Reading a minibinder's interface with a response regulator receiver protein

The starting design is a 70-residue helical minibinder that lays its third helix across its target, a response regulator receiver protein from Thermobaculum terrenum, with its first helix alongside. All structures and binding outcomes here come from a model, and none has been measured.

Target sequence: MTWSKAGSPRYHNILIVEDEAPFRKILARNLSKHGLRVLEADTVAAALRTIESENPDLLLLDIHLPDDTGWELLRVLQRRGVEIPTIVVTAVRVPEARRREFQPLAMLIKPFPLDALLHHILGEEVSNG

Starting design: SEREENEEILRDLLSLADEAEERLGDRELAGRIRRQAEEVRRAIESGSPSNDSSLFAILADVQVERRAAQ

Predicted complex (target, then binder):
Amino acid sequence: MTWSKAGSPRYHNILIVEDEAPFRKILARNLSKHGLRVLEADTVAAALRTIESENPDLLLLDIHLPDDTGWELLRVLQRRGVEIPTIVVTAVRVPEARRREFQPLAMLIKPFPLDALLHHILGEEVSNG
Amino acid sequence: SEREENEEILRDLLSLADEAEERLGDRELAGRIRRQAEEVRRAIESGSPSNDSSLFAILADVQVERRAAQ
């Protein structure tokens, strides 16, 4: 995979689904600093509405949300035939069956460095090697 | 603005520190959160950017500790 220009990101319209406001806020501003459009939702219901109206091209999804699990969000998307690349970001271990069922791009278990998440979203750094 | 966001983050950090000490019984985590809160306060006062990598790390640690307590 190569960038179309040096530093051009693969994804442009990111939805963060996370109920902890300060964590979500730090994520959003760091993604925005890289020129990404960032959408935010703090519940499964809000995320589904935003997906329908804004059509994000990447989902950053916490599994533990106040109204349902993030797995239920992914299951609803599957039933609707909606495919959005997803990075799961979660504080707990994830059963292997869920990885096989939903095949996310990555599963990041908190804690992890912010740069690790940015690497997954932005992809390989520009290299003329 | 980042200043306004950091003022909200500071309030949230202080609340999280109280929770860590009082509900979770984790004085070490509470101390770490309060030290991070002081760094945010100094950034606000000096007009400097905050250390988002450190903020991200401590906020992730809090979420892990909350889940372990549930």

On helix 3, the binder's L55, F56 and L59 cover a nonpolar target patch formed by P22, F23, I26, L27 and F112 through L114. On one side, binder D52 meets target R29 and N30. On the other, binder Q63 hydrogen-bonds to target E18 and K110, and R66 pairs with target E20. Helix 1 adds contacts with target P22, K25, I26 and R29.

Each trial makes swaps in the parent, the best design so far, and is compared with it. Swaps always name binder residues.

Trial 1. What does E5A+L16F+F56M do to the starting design?

Prediction: It is predicted to weaken binding, so the swaps are dropped. A5 cannot keep the glutamate's salt bridge to target R29. M56 stays in the nonpolar patch but no longer reaches target P113. F16 gains a contact with target P22, which apparently does not make up for these losses.

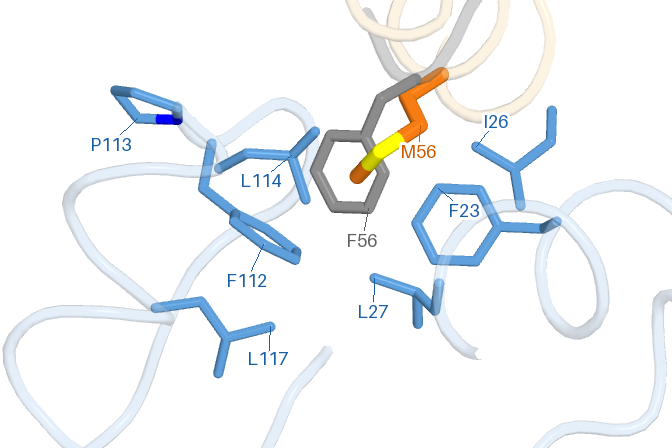
F56M beside target F23, I26, L27 and L114, with the old side chain gray, the new one orange and target residues blue. Here and below, any dashes link polar atoms that lie close in one sampled model; the text goes by what most predictions agree on, which may be fewer bonds.

Trial 2. How does N6G+L16I+F56S fare?

Prediction: Predicted binding is far weaker, and the parent stays. The variant cannot be placed reliably, so its contacts are unknown. Small, polar serine is probably a poor substitute for a ring among nonpolar side chains, and glycine lacks the amide with which N6 hydrogen-bonded to target R29.

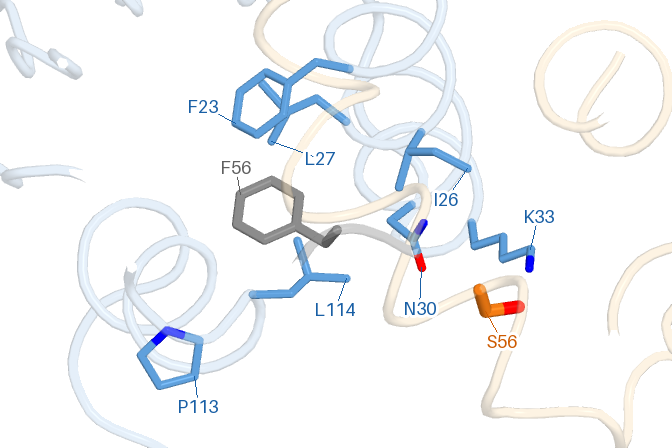
F56S overlaid on the parent's pose, near target F23, I26, L27 and L114.

Trial 3. What follows from E8Q+L55I+F56L?

Prediction: Predicted affinity is about the same, and the swaps are not kept. Neutral Q8 loses the salt bridge to target K25, while I55 still rests on target I26. L56 gives up target F112 and P113 but holds F23, I26, L27 and L114, suggesting that this patch does not require an aromatic ring.

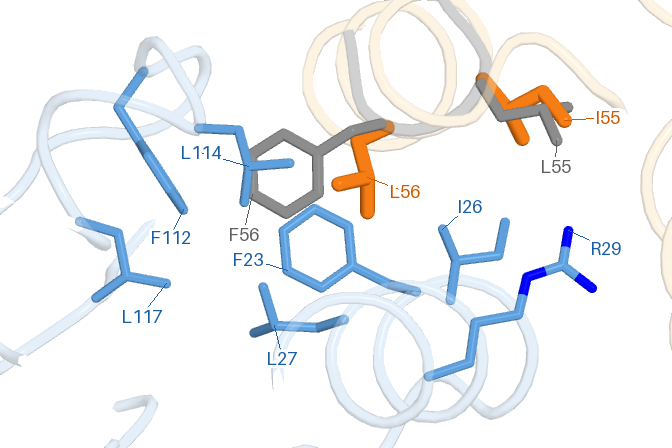
F56L+L55I with target F23, I26, L27 and L114.

Trial 4. How does S50P+F56L+A60G compare with the parent?

Prediction: It outperforms the parent in silico and replaces it. L56 sits as in trial 3. P50 loses serine's hydrogen bond to target R29, and G60 only grazes target F23 and K110, where alanine lay against K110 and P111. These thinner contacts do not explain the gain. Proline may stiffen the loop, or glycine let the helix settle closer, but neither is tested alone.

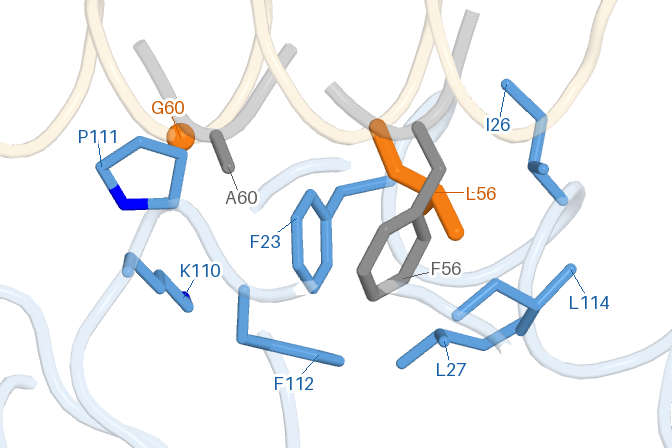
F56L+A60G with target F23, I26, K110 and P111.

Trial 5. What is the effect of N6D+Q63L+V64F?

Prediction: The variant underperforms badly in silico and is set aside. D6 forms a salt bridge to target R29, but binder E5 loses its own. F64 touches target A91, as valine did. L63 keeps nonpolar contact but cannot hydrogen-bond to target E18 and K110, and leaving those charged groups without their partner is a likely cost.

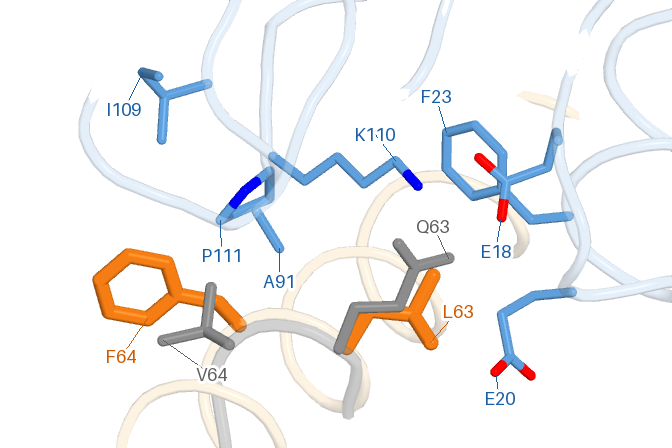
Q63L+V64F with target E18, E20, A91 and K110.

Trial 6. Where does L16V+L56P+A57Q lead?

Prediction: Predicted affinity is lower, so the parent stands. P56 keeps target I26 and L27 but lets go of F23 and L114, and proline also tends to disturb a helix. Q57 newly lies along target P111 through P113, seemingly without compensating. Position 16 remains at the fringe of target P22.

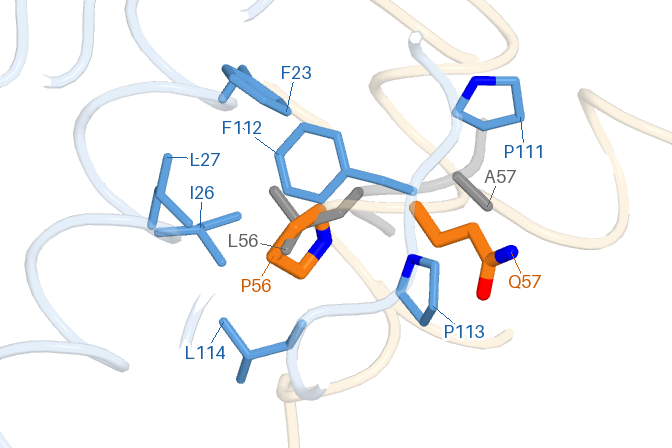
L56P+A57Q with target F23, I26, L27 and P111 through L114.

Trial 7. What happens with E5D+L56A+G60F?

Prediction: These swaps are predicted to weaken binding sharply and are discarded. A56 reaches only target L114, and the shorter D5 loses the salt bridge to target R29. F60 spreads over target F23 and K110 through F112, yet binder V64 leaves target A91. The ring may prop the helix away while alanine leaves the patch underfilled.

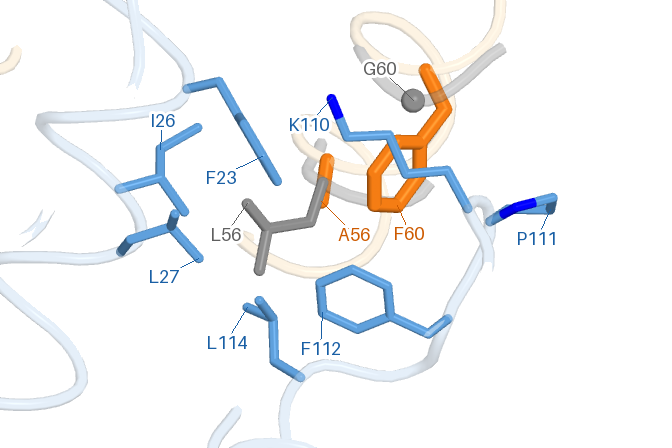
L56A+G60F with target F23, K110, P111, F112 and L114.

Trial 8. What does I9L+L55V+A57V bring?

Prediction: Predicted binding is stronger, and this variant becomes the parent. L9 only brushes target I26, which isoleucine contacted firmly. V55 keeps its hold on I26, and V57 adds a nonpolar contact with target P113. Elsewhere in the binder, S53 hydrogen-bonds to the backbone of target L114, L56 reaches target F112, and D61 meets target P111. Helix 3 seems better seated along this loop, though no single swap can be credited.

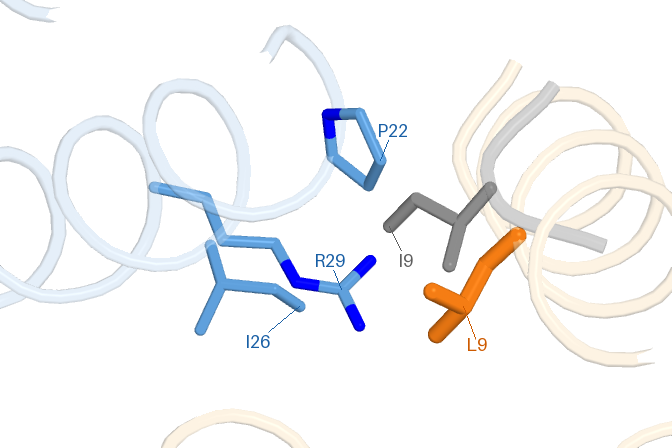
I9L beside target P22, I26 and R29.

Trial 9. How does D52N+S53G+L56W perform?

Prediction: Predicted affinity is much lower, and the parent is retained. No dependable pose emerges, so the explanation rests on the parent's contacts. N52 lacks the charge for a salt bridge to target R29, G53 has no hydroxyl to offer the backbone of target L114, and tryptophan may be too large for leucine's place.

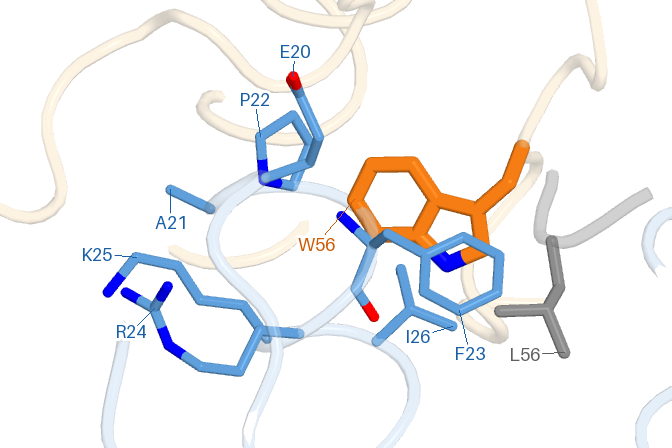
L56W overlaid on the parent's pose, near target P22, F23 and I26.

Trial 10. What comes of D52E+L59W+Q63I?

Prediction: It falls far short of the parent in silico and is dropped, with its position on the target uncertain. E52 keeps the charge, but its extra length may misalign it with target R29 and N30. W59 adds bulk where leucine met target P22 and F23, and I63 cannot make glutamine's hydrogen bonds.

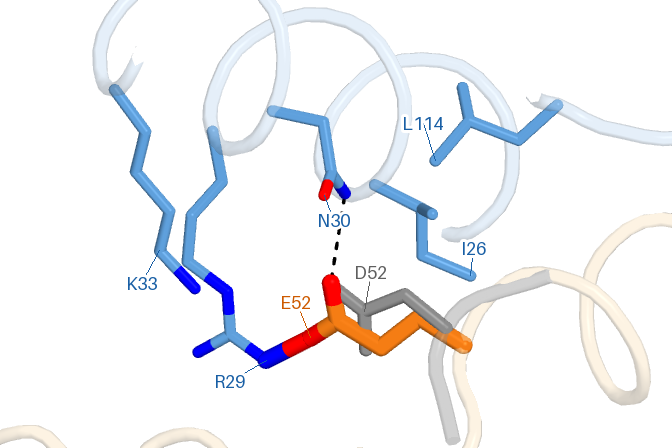
D52E with target I26, R29, N30 and K33.

Trial 11. How does the parent respond to E2N+L56Y+L59I?

Prediction: Binding is predicted to be much weaker, so nothing carries forward. The model finds no convincing placement. E2 hardly reached target R29, which makes the other swaps likelier causes. Y56 would bring a hydroxyl into nonpolar surroundings, and I59, branched nearer the backbone, may fit target P22 and F23 less well.

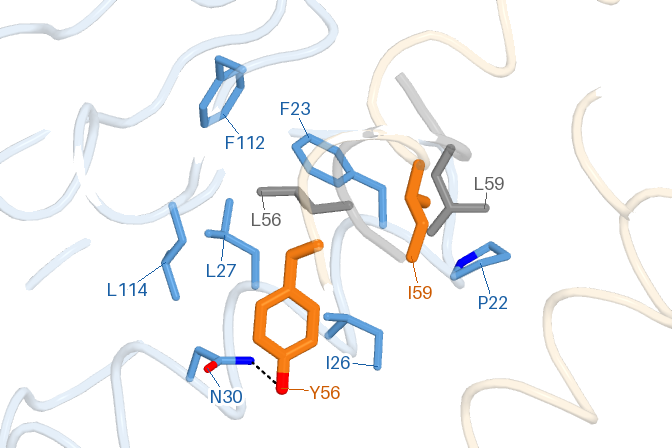
L56Y+L59I with target P22, F23, I26 and L27.

Trial 12. What does D52W+L56V+G60L change?

Prediction: Predicted affinity drops steeply, and the parent remains. W52 leans on target I26 and R29 but loses the salt bridge and the hydrogen bond to target N30. The short V56 retains only target L114. L60 gains the same neighbors as F60 did, while binder S53, V55 and V57 lose their holds, again suggesting a displaced helix.

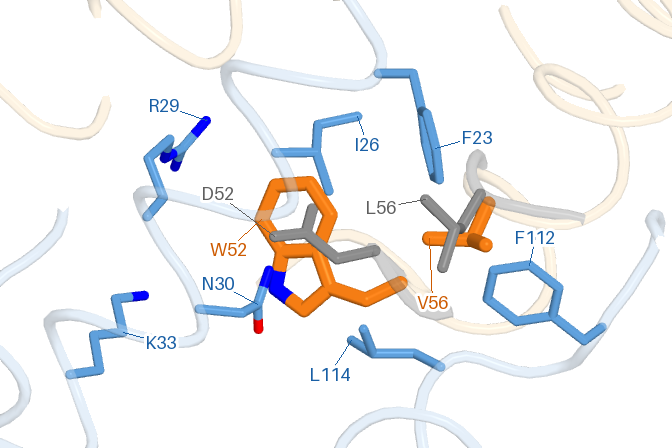
L56V+D52W with target F23, I26, R29, N30 and L114.

Trial 13. What is the result of P50V+S53A+R66F?

Prediction: Predicted binding is essentially unchanged, and the swaps are not adopted. V50, like proline, just skims target R29. A53 trades the hydrogen bond to target L114 for nonpolar contact, and F66 loses the salt bridge to target E20. Both bonds appear dispensable here, although a new salt bridge from binder E2 to target K33 may offset their loss.

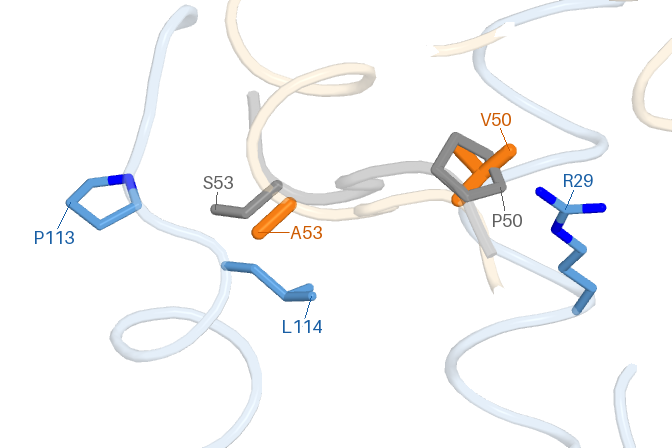
S53A+P50V with target R29, P113 and L114.

Trial 14. How does N6G+L56W+L59F turn out?

Prediction: It underperforms by a wide margin in silico, leaving the parent in place. Its pose is too uncertain to read. Large rings replace the leucines that shared target F23 and plausibly overcrowd the patch, while G6 removes the side chain that hydrogen-bonded to target R29.

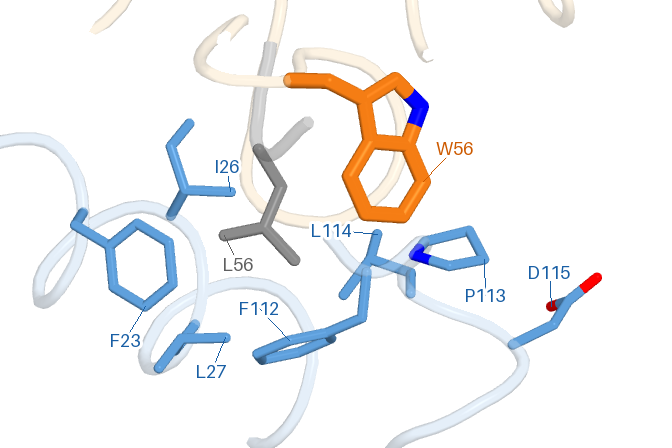
L56W overlaid on the parent's pose, near target F23, I26, F112 and L114.

Trial 15. What do the swaps V55H+V64A+R67Y do?

Prediction: They are predicted to weaken binding greatly and are not kept. The more polar H55 scarcely meets target I26, and the smaller A64 draws back from target A91 and K110. Y67 keeps target H64 and adds A91 and V92, but binder S53, L56 and V57 lose contacts along target F112 through L114. Gains at the helix end apparently cannot repay a looser middle.

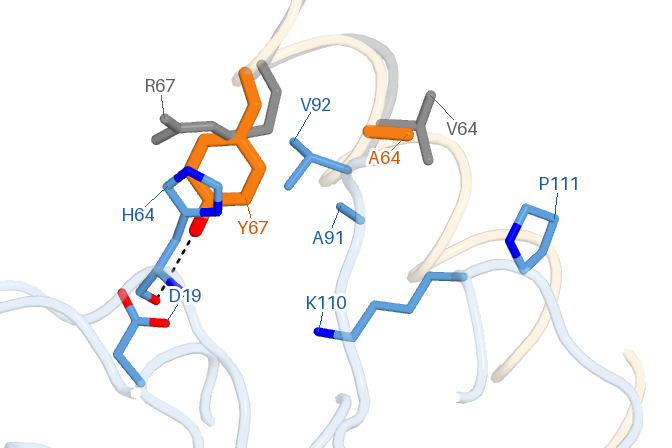
R67Y+V64A with target H64, A91, V92 and K110.

Trial 16. How does P50V+D52H+L56F measure up?

Prediction: Predicted binding is weaker, so the parent holds. V50 makes no lasting contact. F56 regains target P113, but binder V57 loses it, and S53 loses its hydrogen bond. H52 still hydrogen-bonds to target N30 but forms no salt bridge to R29. That loss is a plausible cause, though the ring may also suit this parent less well.

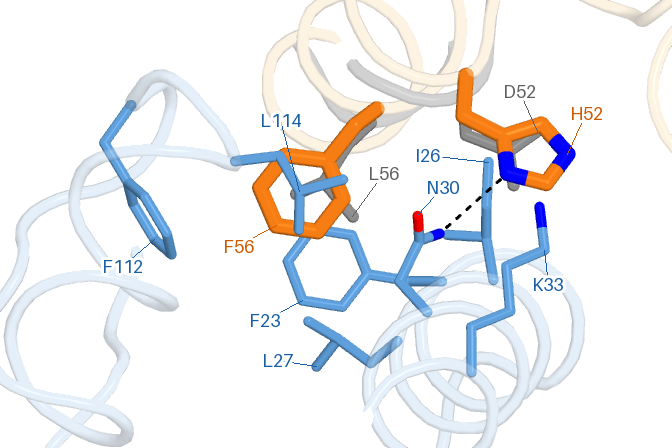
L56F+D52H with target F23, I26, L27, N30 and L114.

The best design overall comes from trial 8 and carries I9L+S50P+L55V+F56L+A57V+A60G. Its predicted affinity is far higher than the starting design's, and its interface is modelled with confidence.

Final design: SEREENEELLRDLLSLADEAEERLGDRELAGRIRRQAEEVRRAIESGSPPNDSSVLVILGDVQVERRAAQ

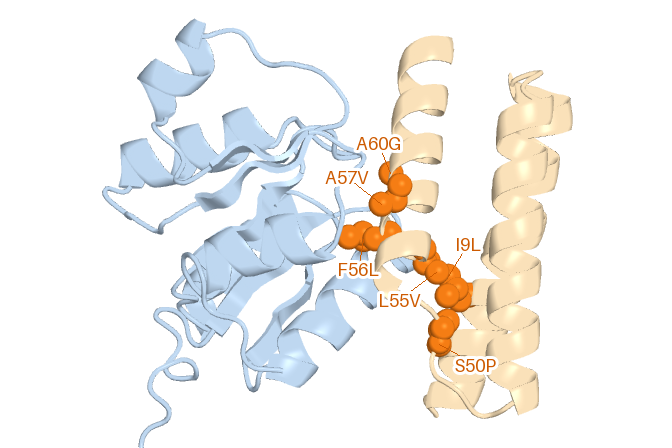
The final complex, with the target pale blue, the binder pale orange and side chains that differ from the start as orange spheres.

What does this target want from a binder? The predictions favor a helix with moderately sized nonpolar side chains over target F23, I26, L27 and L114. Leucine suits binder position 56, and phenylalanine is workable, whereas variants with smaller, polar or larger residues there all fare worse. The best design surrounds it with leucine at 59, valine at 55, 57 and 64, and glycine at 60.

At the borders, the predictions favor aspartate at binder 52 for target R29 and N30, supported by E5 and N6, and glutamine at 63 for target E18 and K110. The salt bridges from binder E8 and R66 appear more expendable.

Avoid bulk at binder 59 and 60, an underfilled or overcrowded position 56, and the loss of the charge at 52 or the hydrogen bonds at 63. Because the swaps come in groups, these preferences are inferences, but added contacts repeatedly fail to raise predicted affinity when these central ones are disturbed.